Client: The target is a bacterial DUF1573 domain-containing protein, with this sequence: MRNALIACALIIGLQTGPEMQLVPPKLELHADSAGFAQGRVKVLNRGGEPLQLRKVVPSCKCAAATVLTNPIYPLEVGEILVHINTRDWRDSISTVELEIESNAAPTRYVVTVHRRR

The starting minibinder is: SNNLTPEEYEKIFEAYEKAVEKSEDLGIAAILLAGQAQVAIDFIVDSLEQIAEMEENGEDAGEVAASAERRFKRMRRRYFKQERKLERRINQ

Folding the sequences together gives this model.
Amino acid sequence: MRNALIACALIIGLQTGPEMQLVPPKLELHADSAGFAQGRVKVLNRGGEPLQLRKVVPSCKCAAATVLTNPIYPLEVGEILVHINTRDWRDSISTVELEIESNAAPTRYVVTVHRRR
Amino acid sequence: SNNLTPEEYEKIFEAYEKAVEKSEDLGIAAILLAGQAQVAIDFIVDSLEQIAEMEENGEDAGEVAASAERRFKRMRRRYFKQERKLERRINQ
């Protein structure tokens, strides 16, 4: 069928389906004097279909991830806001992973947080 | 990252745009259109990395971010115009 009803399904020159590229590829944060860190992850959809972010699950209850943009259309950039509370951490540096669930391939994203000594 | 200026990315983007328009072979035109998209992607990825680095260093990235957003939206708009043109050629 060549009718306009399907005209938006595929985009020549881009991957079929959504494709997530995270920028930066990993996040480095520094906790403030109160022990809190925050940052933003940019989410580029480099695929030819809308990217639907279902949820972002941190590896630690110390972290919260907030999806600010959803859906993310082809060649658009969205944001995920990340907050991390390091006040109960024993180490001066540690990592939190974000499991990003979407209609694209599952993605794990690494956030490293540095505390002042 | 490529160390290209925004203007250099735009020149390469336009070179691909013209090459797509000139190509009589539809398979080659599709390959060139994919290249046009990749230039736009490389531009915005480099820009976002620069912005992240500036913010990490305590620098105000507001003007760089606004400029990158404007340029990327223009590239996106031109890319989809080219994509629709090629789609019509393929469907004839």

Consultant: Every structure and binding outcome here is computed, and none is measured.

Client: What does p.Ala34Phe/p.Phe72His do? The binder's Ala34, in helix 2, rests on target Gly13, and its Phe72, in helix 3, on target Leu75.

Consultant: The pair is predicted to be harmless, with no real gain, so the starting design remains the parent sequence. Phe34 only grazes Gly13, while His72 hydrogen-bonds to the Leu75 backbone. That bond may offset the lost packing.

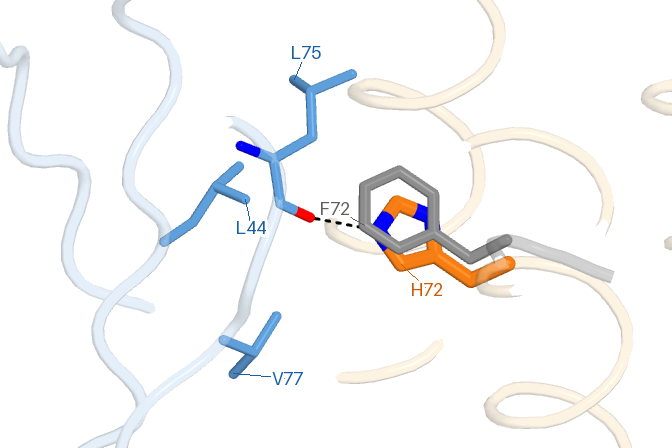
The p.Phe72His replacement near target Leu44, Leu75 and Val77, with the old side chain gray, the new one orange and target residues blue. Dashes in these pictures mark polar contacts in a single prediction; only those that persist from model to model count as bonds in the text.

Client: And p.Phe80Met/p.Glu83Leu, in helix 3? Both old residues touch target Ile11, and Glu83 also meets Ile12 and hydrogen-bonds to its backbone.

Consultant: This step is predicted to be very harmful and is dropped. Met80 just brushes target Pro74, Leu83 just brushes Leu10, and the binder's Leu86 and Glu87 lose Ile12. Leucine's side chain cannot hydrogen-bond, which may help explain the looser hold on this target loop, though either replacement could be responsible.

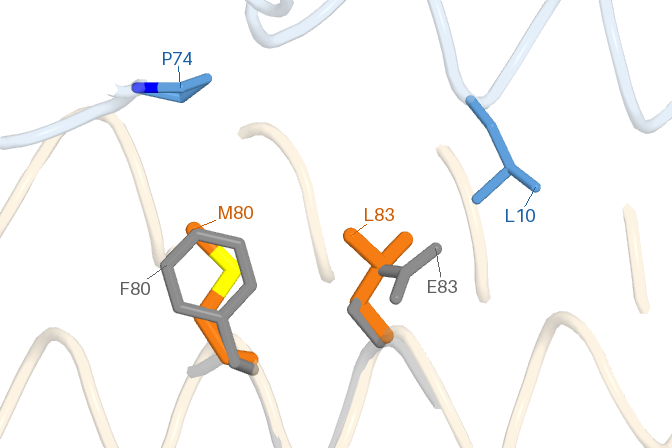
The p.Phe80Met/p.Glu83Leu replacements near target Leu10 and Pro74, with the old binder laid onto the new pose.

Client: What about p.Tyr79Phe? Tyr79, in helix 3, lies against target Ile11, Leu14 and Leu75, and hydrogen-bonds to the Ile12 backbone.

Consultant: It is predicted to be helpful and enters the parent sequence. Phe79 keeps the same hydrophobic partners without the hydrogen bond. The ring probably does the main work, with the hydroxyl dispensable in this setting.

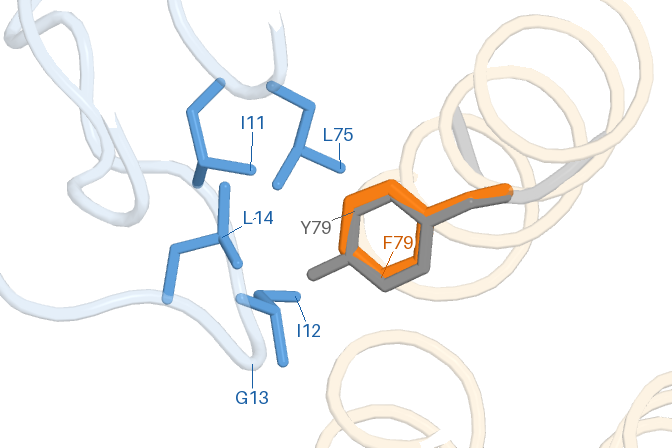
The p.Tyr79Phe replacement beside target Ile11 to Leu14 and Leu75.

Client: Next is p.Phe79Tyr/p.Glu83Lys. Phe79 sits against target Ile11, Leu14 and Leu75, and Glu83 has its Ile11 and Ile12 contacts, including the backbone bond.

Consultant: Together they are predicted to be harmful, so neither stays. Tyr79 bonds to the Leu14 backbone but leaves Ile11, and Lys83 touches Ile12 without a hydrogen bond. The binder gains contacts along this loop through Leu33, Ala37 and Ile90, but loses others through Phe80 and Leu86. Since the change at 79 undoes a gain, lysine's share is unclear.

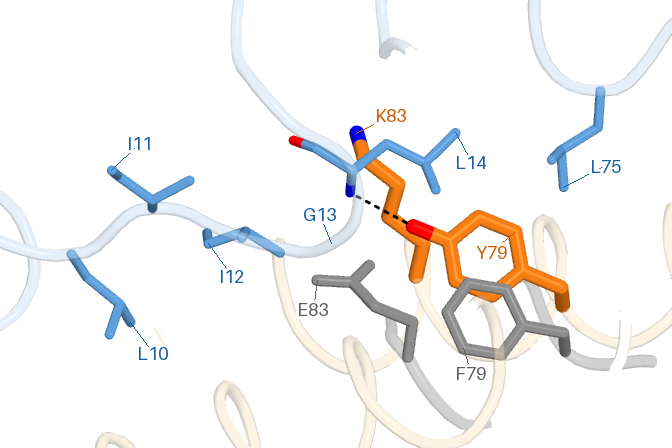
The p.Phe79Tyr/p.Glu83Lys replacements beside target Leu10 to Leu14 and Leu75.

Client: How does p.Glu49Gln/p.Ala66Glu fare? Glu49, in helix 2, skims target Val23, and Ala66, in helix 3, has no lasting partner on the target.

Consultant: The step is predicted to be harmless but no improvement, and is not kept. Gln49 settles against Val23, while Glu66 stays off the interface. A little extra contact at the edge seems to count for little.

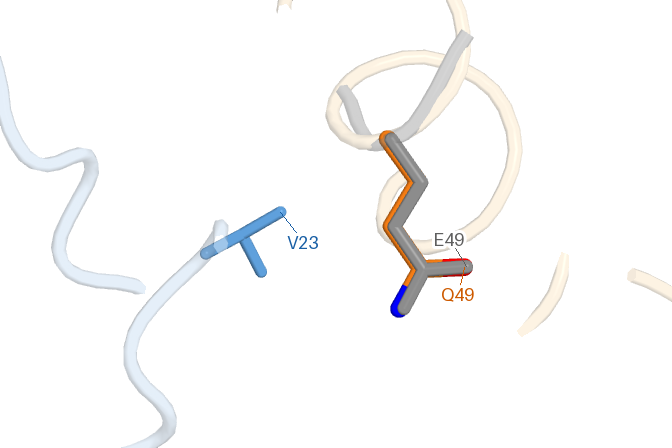
The p.Glu49Gln replacement next to target Val23.

Client: And p.Gln82Ser? Gln82 is in helix 3, with no consistent target contact.

Consultant: That is predicted to be harmless, changing essentially nothing, and the parent sequence stands. Serine does not engage the target either, which probably explains the indifference.

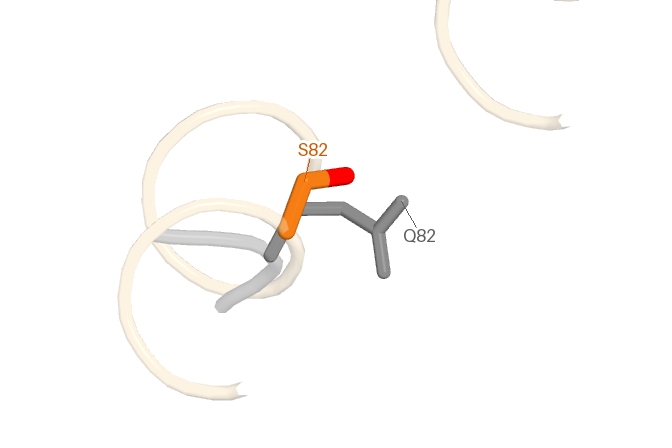
The p.Gln82Ser replacement, with no target residue close enough to be drawn.

Client: What of p.Ala34Gly/p.Asn57Glu, both in helix 2? Ala34 rests on target Gly13, and Asn57 is off the interface.

Consultant: This pair is predicted to be helpful, and both join the parent sequence. Gly34 has only faint contact with Gly13, and Glu57 has no regular partner. The contacts don't explain the gain, and neither replacement can take the credit alone.

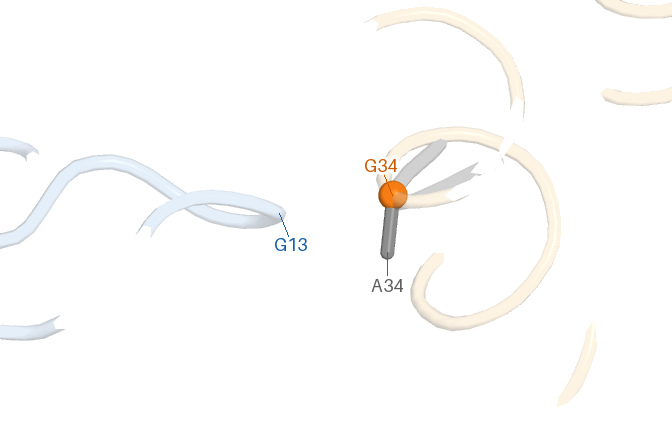
The p.Ala34Gly replacement next to target Gly13.

Client: Then comes p.Glu83Phe. Glu83 still touches target Ile11 and Ile12 and bonds to the Ile12 backbone.

Consultant: The replacement is predicted to be harmful and is discarded. Phe83 meets target Cys8 and Ile12, but the hydrogen bond goes. The binder's Ala30 gains Ile11 and Phe80 gains Leu75, yet Phe79 and Phe80 lose Ile11, and Leu86 loses Ile12. This change comes alone, so it is good evidence for glutamate here: its carboxylate can accept a backbone hydrogen bond, probably positioning the loop for neighbouring side chains.

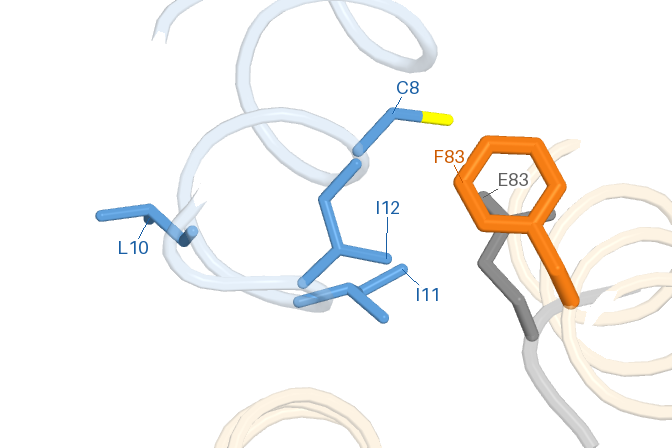
The p.Glu83Phe replacement beside target Cys8, Leu10, Ile11 and Ile12.

Client: What happens with p.Ser23Ala/p.Gly27Glu? Ser23 is in a binder loop and Gly27 in helix 2, and neither holds on to the target.

Consultant: They are predicted to be harmless, with no benefit, and are left out. The new residues also stay clear of the interface, presumably leaving it much as it is.

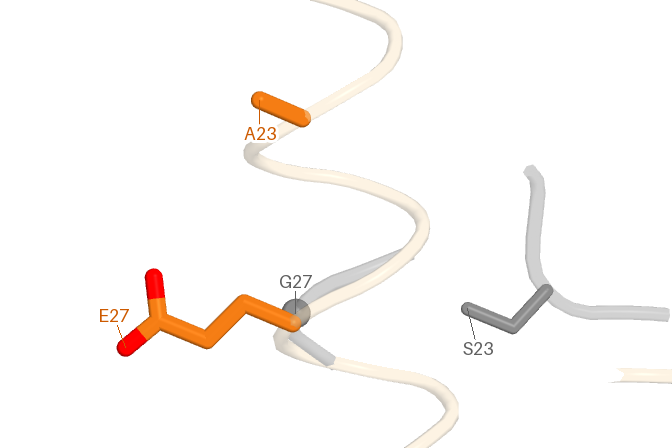
The p.Ser23Ala/p.Gly27Glu replacements, with no target residue close enough to be drawn.

Client: And p.Ala30Glu/p.Phe79Tyr? Ala30, in helix 2, grazes target Ile12, while Phe79 lies against Ile11, Leu14 and Leu75.

Consultant: The combination is predicted to be helpful and becomes the parent sequence. Glu30 still only grazes Ile12, Tyr79 keeps the same hydrophobic partners, and the binder's Phe80 adds target Pro74. Removing the hydroxyl at 79 is favored in the earlier setting, so either Glu30 supplies this gain or the best ring depends on its surroundings. The contacts don't settle which.

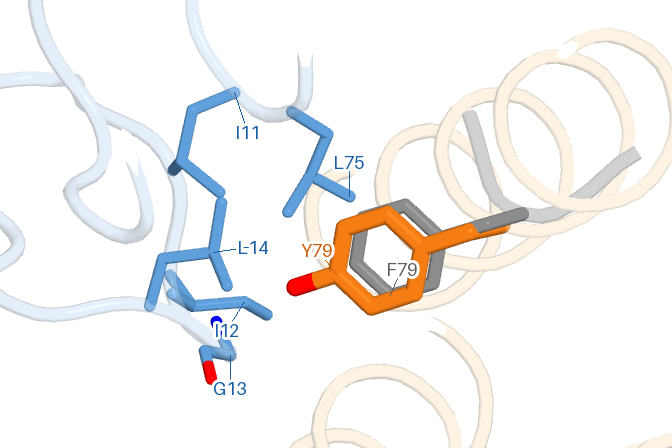
The p.Phe79Tyr replacement beside target Ile11 to Leu14 and Leu75.

Client: How about p.Glu30Asn/p.Leu33Lys? Glu30 lightly touches target Ile12, and Leu33, also in helix 2, covers Ile12 and Gly13.

Consultant: With no net change, this step is predicted to be harmless, and it is not adopted. Asn30 presses on Ile12 and bonds to the Gly13 backbone, while Lys33 keeps only Ile12. The binder's Phe80 and Glu83 lose Ile11, so gains and losses may cancel.

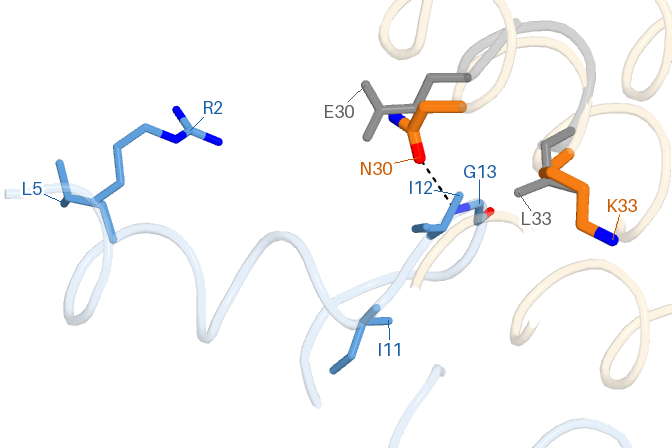
The p.Glu30Asn/p.Leu33Lys replacements near target Arg2, Leu5 and Ile11 to Gly13.

Client: What does p.Leu48Ile/p.Phe80Tyr do? Leu48, in helix 2, sits on the target's strands at Val23, Lys42 and Val77. Phe80 touches Ile11, Pro74 and Leu75.

Consultant: It is predicted to be severely harmful and is rejected. Ile48 keeps leucine's partners, but Tyr80 only skims Leu14, Pro74 and Leu75, and the binder's Arg76 loses its bond to the Pro74 backbone. That points to the added hydroxyl fitting poorly in a hydrophobic spot, although Ile48 cannot be cleared.

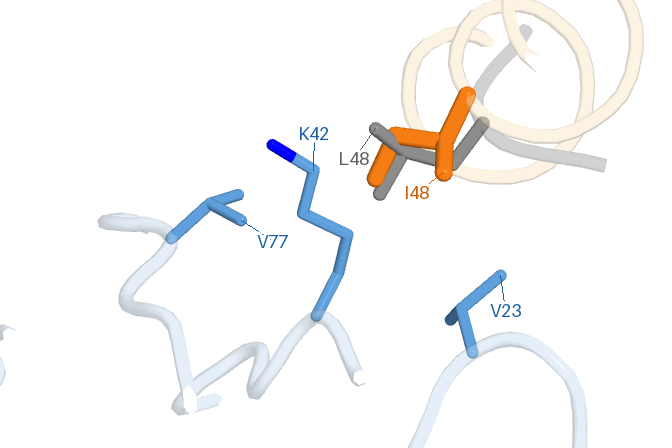
The p.Leu48Ile replacement against target Val23, Lys42 and Val77.

Client: And p.Glu30Ala/p.Gly34Ala? Glu30 has slight contact with target Ile12, as Gly34 does with Gly13.

Consultant: Restoring both alanines is predicted to be very harmful, so Glu30 and Gly34 stay. Ala30 meets target Leu10 and Ile12, while Ala34 disengages. The binder's Tyr79 bonds to the Leu14 backbone and Ile90 gains Leu10 and Ile12, but Leu33 loses Ile12, and Phe80 and Glu83 lose Ile11. Positions 30 and 34, singly or together, may influence how the loop settles despite touching it so lightly.

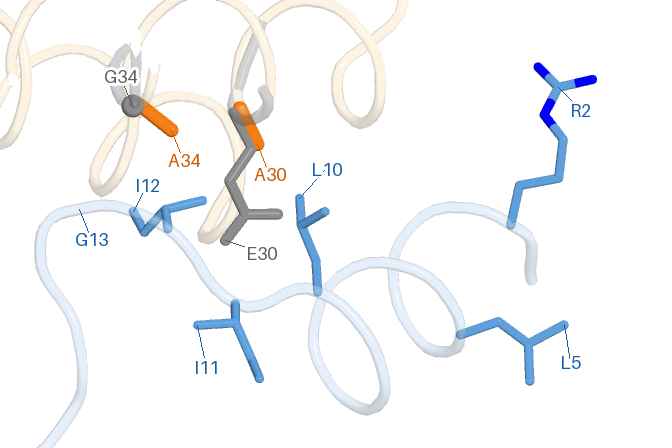
The p.Glu30Ala/p.Gly34Ala replacements near target Arg2, Leu5 and Leu10 to Gly13.

Client: What about p.Glu49Met/p.Phe80Val? Glu49 brushes target Val23 and Pro25, and Phe80 spans Ile11, Pro74 and Leu75.

Consultant: These are predicted to be harmful and are not carried forward. Met49 lies along target Val23, Pro24 and Pro25, but Val80 reaches only Leu10. The binder's Ala37 gains Leu14 and Tyr79 gains Leu10, while Glu83 loses Ile11. Valine is probably too short to bridge what phenylalanine does, though its effect is not isolated.

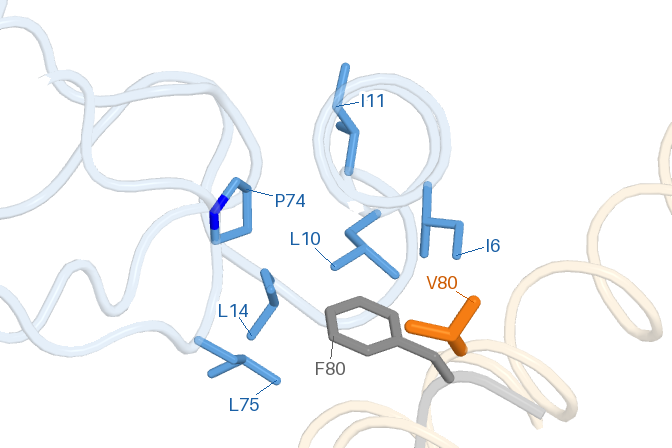
The p.Phe80Val replacement near target Leu10, Ile11, Leu14, Pro74 and Leu75.

Client: How does p.Glu30Lys/p.Leu33Phe turn out? Glu30 skims target Ile12, and Leu33 rests on Ile12 and Gly13.

Consultant: The pair is predicted to be harmless, and with no advantage it leaves the parent sequence unchanged. Lys30 skims Ile12 too, and Phe33 keeps Ile12 but not Gly13. Tolerance of the charge reversal suggests that position 30 need not be negative.

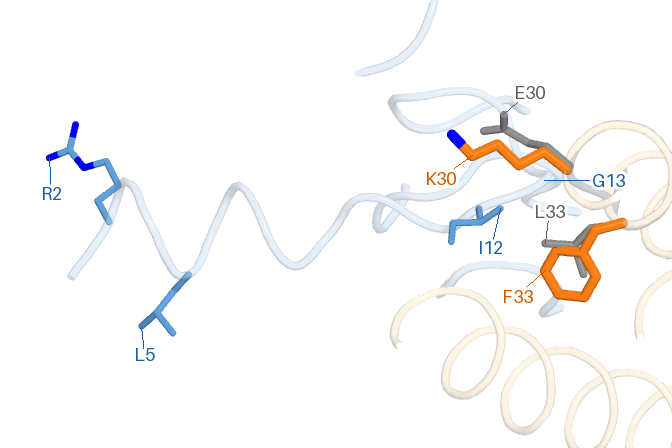
The p.Glu30Lys/p.Leu33Phe replacements near target Arg2, Leu5, Ile12 and Gly13.

Client: And p.Ala37Thr/p.Glu83Arg? Ala37, in helix 2, lightly meets target Gly13 and Leu14. Glu83 touches Ile11 and Ile12 and bonds to the Ile12 backbone.

Consultant: This step is predicted to be strongly harmful and is set aside. Thr37 sits against Gly13 and Leu14 and bonds to the Gly13 backbone, while Arg83 keeps Ile12 without the bond. The binder's Phe72 gains Leu44, but Phe80 loses Ile11 and Pro74. Arginine's side chain cannot stand in as a hydrogen-bond acceptor, which fits the other results at 83, though Thr37 may contribute.

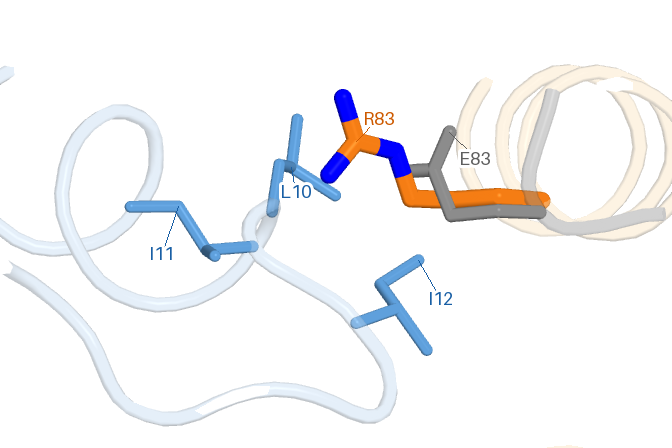
The p.Glu83Arg replacement beside target Leu10, Ile11 and Ile12.

Client: Which design comes out best overall?

Consultant: The one carrying p.Ala30Glu/p.Ala34Gly/p.Asn57Glu, with Tyr79 as at the start. It is predicted to bind far better than the starting design, and its modelled interface is confident: SNNLTPEEYEKIFEAYEKAVEKSEDLGIAEILLGGQAQVAIDFIVDSLEQIAEMEEEGEDAGEVAASAERRFKRMRRRYFKQERKLERRINQ

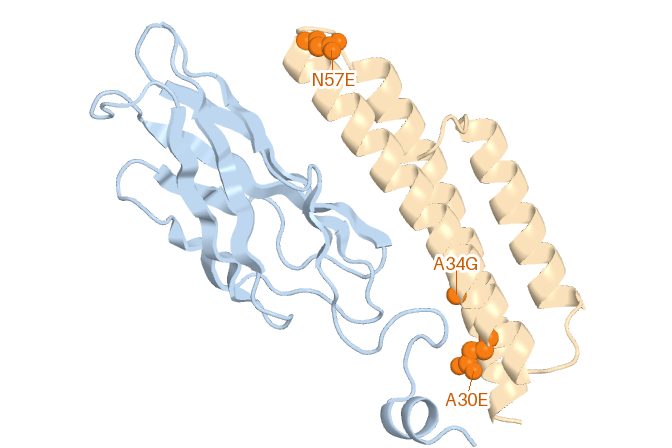
The final complex, with the target pale blue, the binder pale orange and side chains that differ from the start as orange spheres.

Client: So what does this target want from a binder?

Consultant: The predictions favor a largely hydrophobic face with a few polar anchors. In helix 2, Ile41, Ile44, Val45 and Leu48 cover target Val23, Lys42, Leu44, Arg46, Leu75 and Val77, while Gln38 hydrogen-bonds to Arg46. In helix 3, Phe72 rests on target Leu75, and Arg76 bonds to the Pro74 and Leu75 backbones and forms a salt bridge with Glu76. Most of these positions are never varied, so their case rests on the modelled contacts.

The clearest preferences concern the target's Ile11 to Leu14 loop. The predictions favor an aromatic ring at binder position 79, phenylalanine at 80 and glutamate at 83 for the Ile12 backbone bond, with Leu86 alongside. They favor Glu30 with Gly34 over alanine at both, although 30 and 33 tolerate varied side chains.

They argue against hydrophobic or positive residues at 83, and against methionine, tyrosine or valine at 80, though only Phe83 among these appears without a second replacement. New contacts elsewhere are not predicted to make up for losing Phe80 or Glu83.